A tyrosine set in an aspartate-rich loop was the most distinctive residue of the site, which lay on the TRAM domain of ribosomal protein uS12 methylthiotransferase RimO from Carboxydothermus hydrogenoformans. The binder was an antibody Fv, numbered sequentially along each chain. Every structure, and every gain, loss or tie, was computed rather than measured.

Target sequence: KALVGKKIPVIVEKKIRGENLYLGRTYMDAPEIDGIIEIKAEKRLKKGQIINVLITDYDIYDLKGEFIN

Starting design: VH: QVQLPESGPRLVKPSETLSLTCSVSGESISEFLYRWTWIRQHPGKGLEWIGNIYYGGNTKYSPSLKTRLTISIDTSKNQFYLRLNSATAADTAVYYCARLSIKYSAELRRWPILDVWGQGTTVTVSS VL: DIVMTQSPLSLPVTPGEPASISCRSSQSVLDSYGKNFLDWYLQKPGQSPQLLIYLASYRFSGVPDRFSGSGSGTYFTLKISRVEAEDVGVYYCMQSRQLPLTFGQGTKVEIK

The two are predicted to dock like this:
């Protein structure tokens, strides 16, 4: 929950159709992070790609973040 | 077909540990959109959420049971487990394992559902 | 904890007639995006619960259109437009807005 503002590595799993949104999972080395991250990205991402995400929000089911690089 | 059979002793003595296994068949337990869930149903009462586990090990527990409760997972066996210490008669119930699926769509964003349930196993806590 | 209260707890029905079950939550289950985290489950005799309605009003796959859900915030209704014999069982509402997940007491629907 104290992760807002942190940059973490994320593995891209799927694109949410019709949006600039993706779903990803936390990298195995970050045990304090929930397993699902909703990612806003203006650039097209591929399944399996490892990206850095700035965490911007959270709820009881997942984290939200923005693609950095 | 995805199935979630529960197994374990049907009779548990007071003060002992209640232990159950849920065997996931028809799919891999290692899915990031799922939370593997235990729910129980007391005689003459409704349903009570016990807790869940993510395949990476992260757990969420009911506050009322948290001090006695351990949920664990073995991805190599495709199984997850319930341990409830210091059992009392109040723990007599039908125990279900269930799959909590986190769904996504552009219109609705995200939401959870309990879309697959095991058949349930009755555990009686009695001398 | 969000307390879920169902009414009625027992509902004898005649096949072919409508049925209605209400569910009230002690706190709003509505999020900031307009979603109501309120689901309905049916447990037929001798069976495990099965999902009927999610997010207050959406029918789960394979659920007949005689089942409909409505409501928002703290008050919700499940309606069966014409009850069939196979609809007997115990109906539960459940909130997923916050942990712990909590269920209503159940409404037993049976043929009179």
């Amino acid at each position: 929950k104290a992760l807002v503002g942190k940059k973490i590595p994320v593995i891209v799993e799927k694109k949410i159709r019709g949006e600039n949104l993706y779903l990803g999972r936390t990298y195995m080395d970050a045990p304090e992070i929930d397993g699902i991250i909703e990612i806003k990205a203006e650039k097209r991402l591929k399944k399996g790609q490892i990206i850095n995400v700035l965490i911007t929000d959270y709820d009881i089911y997942d984290l939200k973040g923005e693609f950095i690089n | 077909q995805v199935q979630l059979p529960e197994s374990g002793p049907r009779l548990v003595k007071p003060s002992e540990t209640l232990s159950l296994t849920c065997s996931v068949s028809g799919e891999s337990i290692s899915e990031f959109l799922y939370r593997w869930t235990w729910i129980r149903q007391h005689p003459g009462k409704g349903l009570e959420w016990i807790g869940n586990i993510y395949y990476g090990g992260n757990t969420k527990y009911s506050p009322s049971l948290k001090t006695r409760l351990t949920i664990s997972i073995d991805t190599s066996k495709n199984q997850f487990y319930l341990r409830l210490n210091s059992a009392t008669a109040a723990d007599t119930a039908v125990y279900y394992c269930a799959r909590l699926s986190i769904k996504y769509s552009a219109e609705l964003r995200r939401w959870p559902i309990l879309d697959v349930w095991g058949q349930g196993t009755t555990v009686t806590v009695s001398s | 904890d969000i307390v879920m209260t169902q009414s009625p707890l027992s509902l004898p029905v005649t096949p072919g007639e409508p049925a209605s079950i209400s569910c009230r939550s002690s706190q709003s289950v509505l999020d900031s995006y307009g979603k109501n985290f309120l689901d309905w489950y049916l447990q037929k005799p001798g069976q495990s619960p099965q999902l009927l309605i999610y997010l207050a009003s959406y029918r789960f796959s394979g659920v007949p259109d005689r089942f409909s859900g409505s409501g928002s915030g703290t008050y919700f209704t499940l309606k069966i437009s014409r009850v069939e014999a196979e609809d007997v069982g115990v109906y539960y509402c459940m909130q997923s807005r916050q942990l712990p997940l909590t269920f209503g007491q159940g409404t037993k629907v049976e043929i009179k």

Each step modified the parent, meaning the best design up to that point.

## Step 1: Heavy-chain A106 and P112

A106→M and P112→G were made together in CDR-H3. The alanine had grazed target I16, R17 and E19, while the proline had rested against the loop tyrosine, target Y61. The pair ranked lower and was dropped. No reliable binding pose emerged. Lost packing or a looser loop could have been responsible, but neither swap was tested alone.

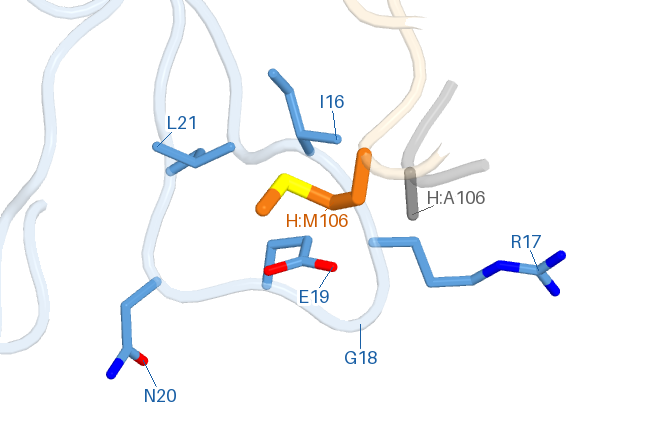
Heavy-chain A106→M is overlaid on the parent's pose near target I16, R17 and E19, with the old side chain gray, the new one orange and target residues blue. In every panel, a dashed line is a polar contact in that particular model; the text goes by what most predictions agree on, which may be fewer bonds.

## Step 2: Heavy-chain Y104

Y104→K replaced a CDR-H3 tyrosine that lay against target I16, L23 and I36 and hydrogen-bonded to target D62. The swap was expected to hurt and was rejected. The variant could not be placed with confidence, probably because a flexible, charged lysine covers hydrophobic side chains poorly.

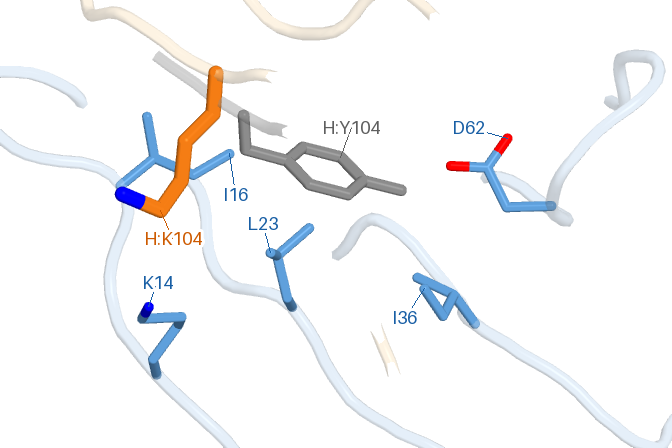
Heavy-chain Y104→K is shown with target I16, L23, I36 and D62.

## Step 3: Heavy-chain Y54 and light-chain Y33

Heavy-chain Y54→N was paired with light-chain Y33→D. The tyrosines had, respectively, covered target G35 and hydrogen-bonded to target K64. The ranking hardly moved, so the parent stayed. The asparagine only brushed target D34, and the aspartate target K64, suggesting that neither original contact was essential.

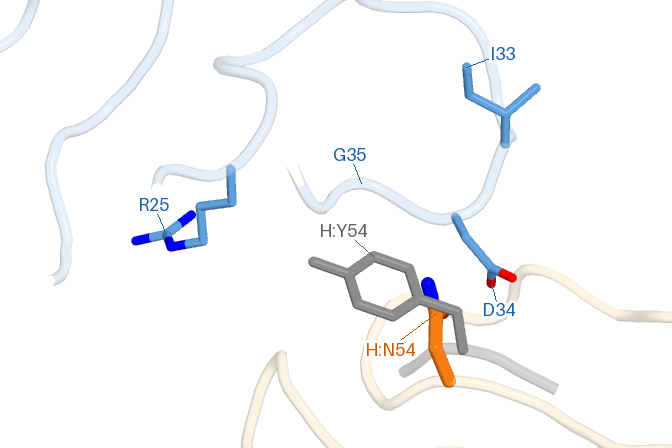
Heavy-chain Y54→N is shown with target D34 and G35.

## Step 4: Heavy-chain F32

F32→T removed a CDR-H1 ring that sat against target E13, L23 and I36. The result was inferior by the score and was discarded. Its pose was uncertain. Threonine was presumably too small and polar to cover the hydrophobic patch that the ring had shared with heavy-chain Y104.

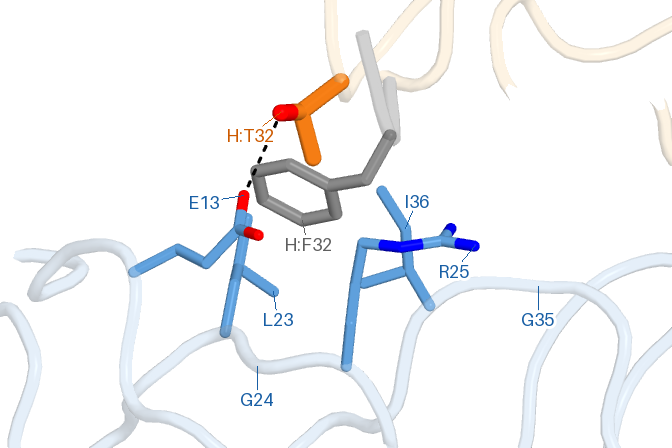
Heavy-chain F32→T is shown with target E13, L23 and I36.

## Step 5: Heavy-chain S105 and light-chain Y33

Heavy-chain S105→T accompanied light-chain Y33→R. The serine had skimmed target I16, and the tyrosine had hydrogen-bonded to target K64. This pair ranked higher and became the parent. Threonine still made only marginal contact with target I16, and arginine put a like charge near target K64. These contacts did not explain the gain, and neither swap could be credited alone.

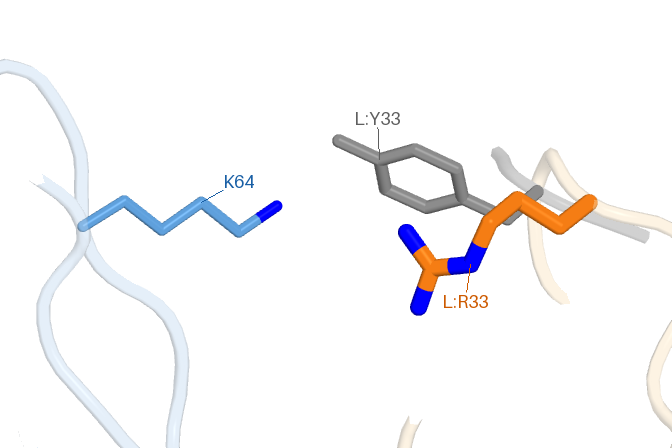
Light-chain Y33→R is shown with target K64.

## Step 6: Light-chain L101

L101→H changed a CDR-L3 leucine with no consistent target contact. The variant was far superior by the score and was carried forward. Histidine both packed against target Y61 and hydrogen-bonded to it. Heavy-chain N52 also gained a hydrogen bond to that tyrosine, and heavy-chain R35 lay against it and bonded to its backbone, while light-chain S96 lost its bond. The small polar ring appeared to organize a pocket for target Y61 between the two chains.

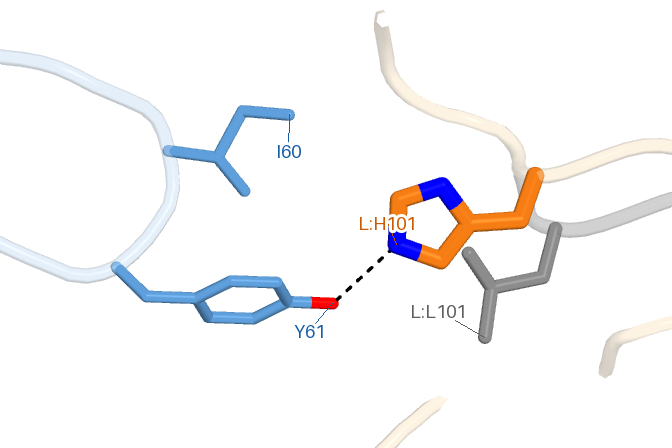
Light-chain L101→H is shown with target I60 and Y61.

## Step 7: Light-chain L99

L99→K put a charge in place of a CDR-L3 leucine that leaned on target I60. It ranked lower and was not kept. The pose shifted, leaving lysine just touching target P31. Heavy-chain R110 found new contacts, but heavy-chain R35 and N52 lost their hold on target Y61. Hydrophobic contact with target I60 had probably helped keep that loop seated.

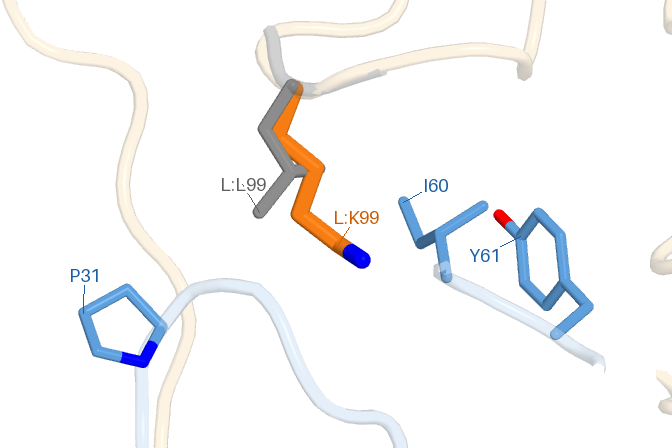
Light-chain L99→K is shown with target P31, I60 and Y61, the parent overlaid on the variant's pose.

## Step 8: Heavy-chain L100

L100→V shortened a CDR-H3 side chain that packed against target Y61. The swap was expected to hurt, and leucine was retained. Valine scarcely reached the tyrosine, which likely left one side of the pocket underfilled.

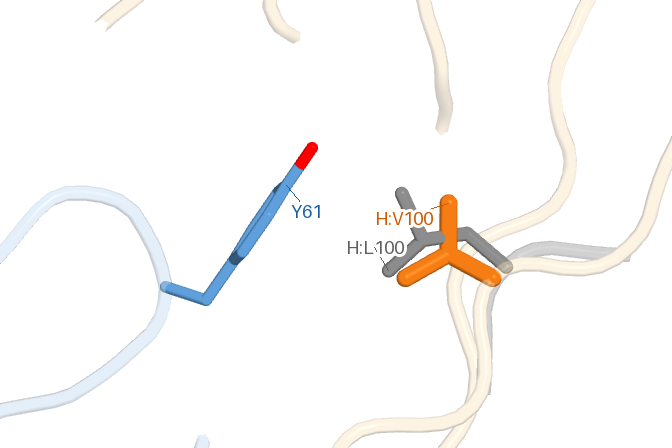
Heavy-chain L100→V is shown with target Y61.

## Step 9: Light-chain H101

H101→F exchanged the histidine, which both touched and hydrogen-bonded to target Y61, for a nonpolar ring. The variant ranked far lower and was rejected. Phenylalanine still met the tyrosine but could not hydrogen-bond to it. The heavy-chain R35 and N52 contacts with it vanished, and the light-chain S96 bond returned. Together with step 6, this suggested that histidine's polarity mattered more than ring packing alone.

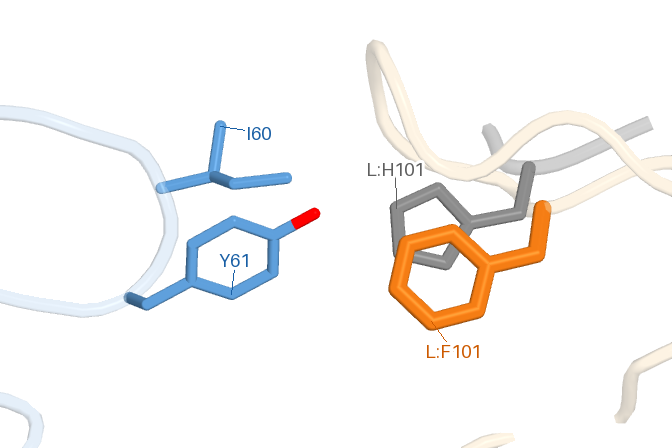
Light-chain H101→F is shown with target I60 and Y61.

## Step 10: Heavy-chain L33 and light-chain L99

Heavy-chain L33→I and light-chain L99→S replaced leucines that touched target I36 and I60, respectively. By the score the pair was much inferior, and it was dropped. Neither new residue kept a stable contact, the pose moved, and heavy-chain R35 and N52 again released target Y61. The resemblance to step 7 pointed to the lost contact with target I60, although isoleucine's different branching may also have contributed.

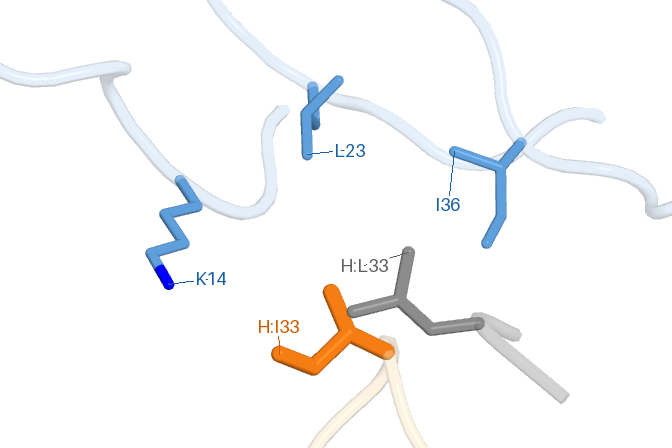
Heavy-chain L33→I is shown with target K14, L23 and I36.

## Step 11: Heavy-chain P112

P112→F enlarged the CDR-H3 residue resting against target Y61. This swap was expected to help and was adopted into the parent. Phenylalanine kept the contact, and heavy-chain R110 no longer sat near the like charge of target K64. A broader aromatic surface plausibly enclosed the tyrosine better. Charge relief was a less convincing explanation, since it had also occurred in step 8.

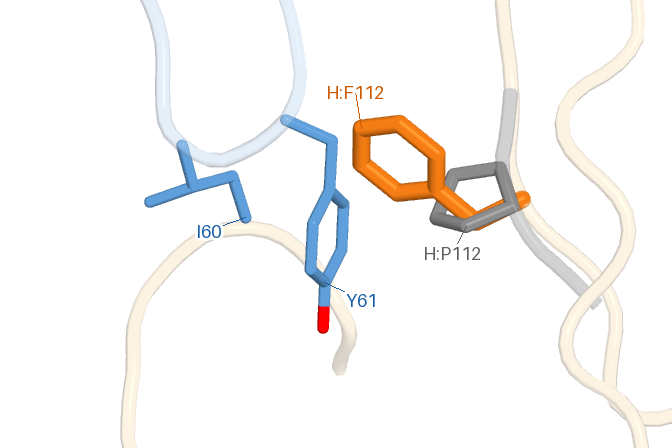
Heavy-chain P112→F is shown with target I60 and Y61.

## Step 12: Heavy-chain R35

R35→K conserved the charge of a CDR-H1 arginine that lay along target Y61 and hydrogen-bonded to its backbone. The design ranked much lower and was set aside. Lysine kept the packing but lost the bond. Although some contacts formed elsewhere, heavy-chain K60 lost its bond to the target I60 backbone, and heavy-chain I102 left target I36 and Y61. Arginine's reach and flat guanidinium group seemed to supply something that charge alone could not.

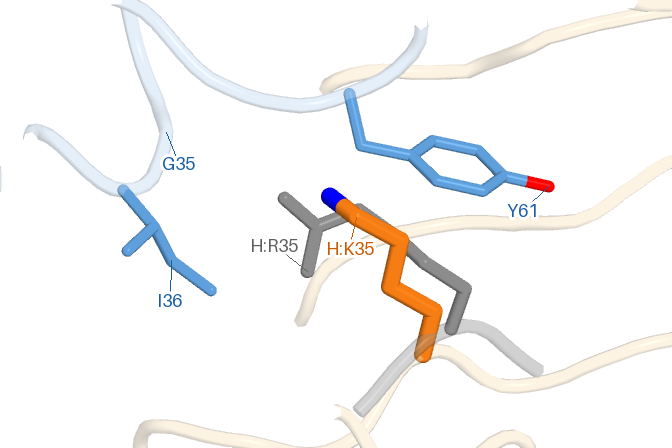
Heavy-chain R35→K is shown with target G35, I36 and Y61.

## Step 13: Heavy-chain Y54 and F112

Y54→E and F112→I removed two rings, the first lying over target D34 and G35 and the second against target Y61. The combination was expected to hurt substantially and was not retained. Neither replacement held a target contact, and heavy-chain R35 and K60 lost their bonds to the target backbone. Target D34 may have repelled the glutamate, or isoleucine may have fitted the pocket poorly. The two effects could not be separated.

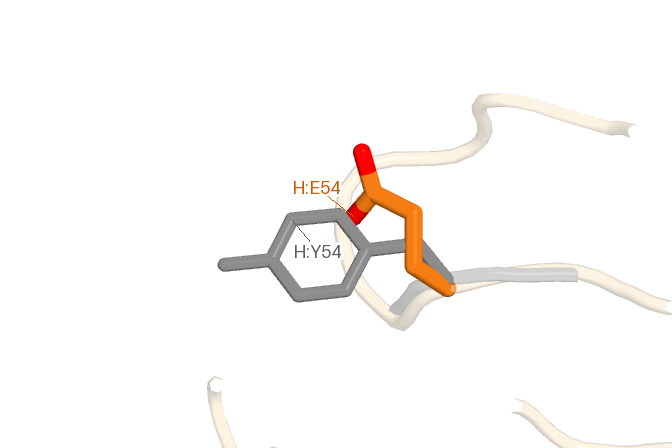
Heavy-chain Y54→E is shown with the parent overlaid on the variant's pose and no target residue near enough to draw.

## Step 14: Light-chain L99

L99→I substituted an isomer for the leucine beside target I60. The variant ranked about level with the parent, which was kept. Isoleucine preserved the contact. Given the lysine and serine results, the position appeared to need hydrophobic bulk more than an exact shape.

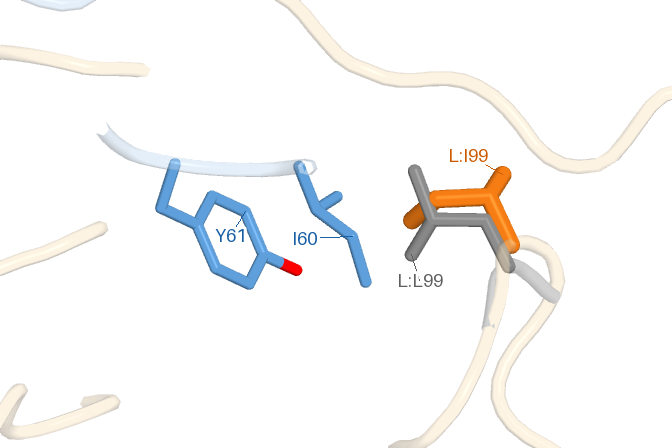
Light-chain L99→I is shown with target I60 and Y61.

## Step 15: Heavy-chain L100

L100→F placed a ring where leucine met target Y61. The two designs were comparable by the score, and leucine stayed. Unlike valine, phenylalanine maintained the packing, so reaching the tyrosine seemed to matter, while extra size brought no evident benefit.

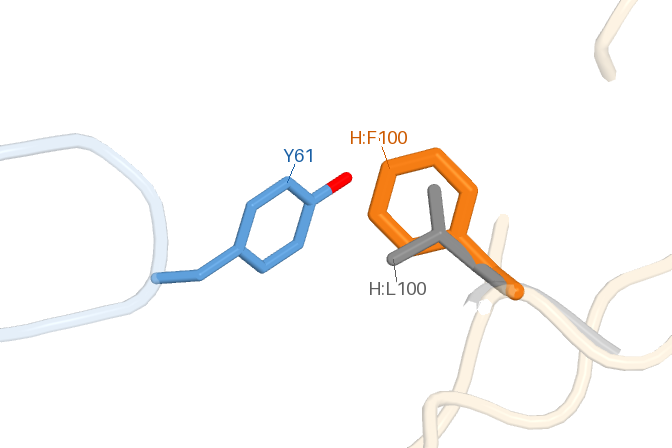
Heavy-chain L100→F is shown with target Y61.

## Step 16: Heavy-chain Y54 and E107

Y54→N was combined with E107→R. The tyrosine had covered target D34 and G35, whereas the glutamate had no lasting target contact. The pair was expected to make little difference and was not adopted. Asparagine hydrogen-bonded to the target D34 backbone, and arginine stayed clear of the target. Heavy-chain R35 lost its bond to the target Y61 backbone, perhaps offset by new contacts from heavy-chain N52, Y55 and N58.

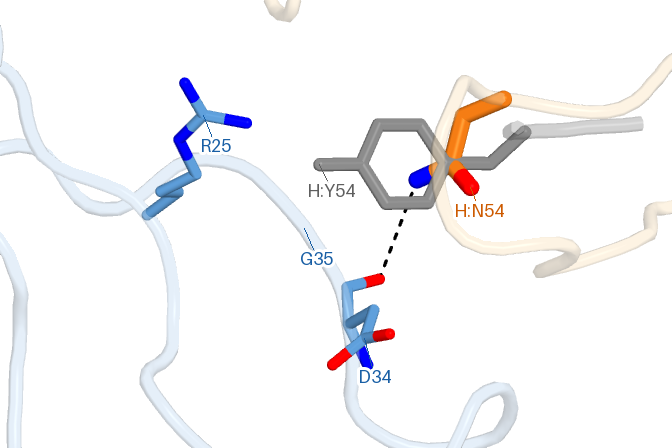
Heavy-chain Y54→N is shown with target R25, D34 and G35.

## Final design and target preferences

The best design was that of step 11, carrying heavy-chain S105→T and P112→F with light-chain Y33→R and L101→H. It ranked far higher than the start, and its interface was predicted with moderate confidence.

Final design: VH: QVQLPESGPRLVKPSETLSLTCSVSGESISEFLYRWTWIRQHPGKGLEWIGNIYYGGNTKYSPSLKTRLTISIDTSKNQFYLRLNSATAADTAVYYCARLSIKYTAELRRWFILDVWGQGTTVTVSS VL: DIVMTQSPLSLPVTPGEPASISCRSSQSVLDSRGKNFLDWYLQKPGQSPQLLIYLASYRFSGVPDRFSGSGSGTYFTLKISRVEAEDVGVYYCMQSRQLPHTFGQGTKVEIK

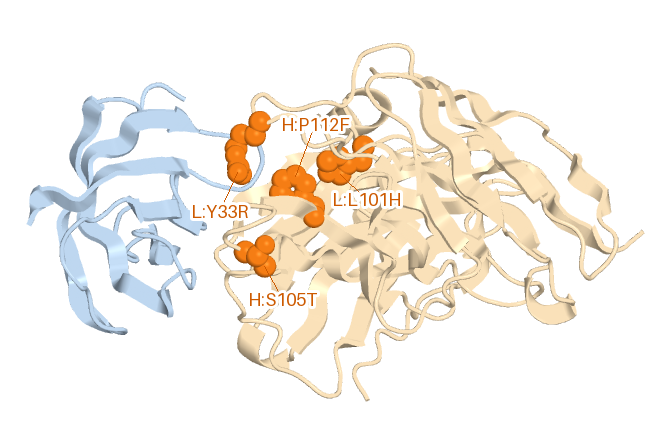
The final complex is shown with the target pale blue, the binder pale orange and side chains that differ from the start as orange spheres.

The predictions favored enclosing target Y61 with both polar and hydrophobic groups. Light-chain H101 and heavy-chain R35 and N52 supplied hydrogen bonds, while phenylalanine at heavy-chain 112 and leucine or phenylalanine at heavy-chain 100 supplied packing. Neighboring target I60 was best met by leucine or isoleucine at light-chain 99.

On the patch formed by target I16, L23 and I36, the models preferred the aromatic heavy-chain F32 and Y104. Heavy-chain R109 formed a salt bridge with target E38, and heavy-chain R110 with target D59 and D62, though neither arginine was varied.

The predictions argued against small or charged residues at the hydrophobic contacts, and against two seemingly conservative swaps beside target Y61: phenylalanine for light-chain H101 and lysine for heavy-chain R35.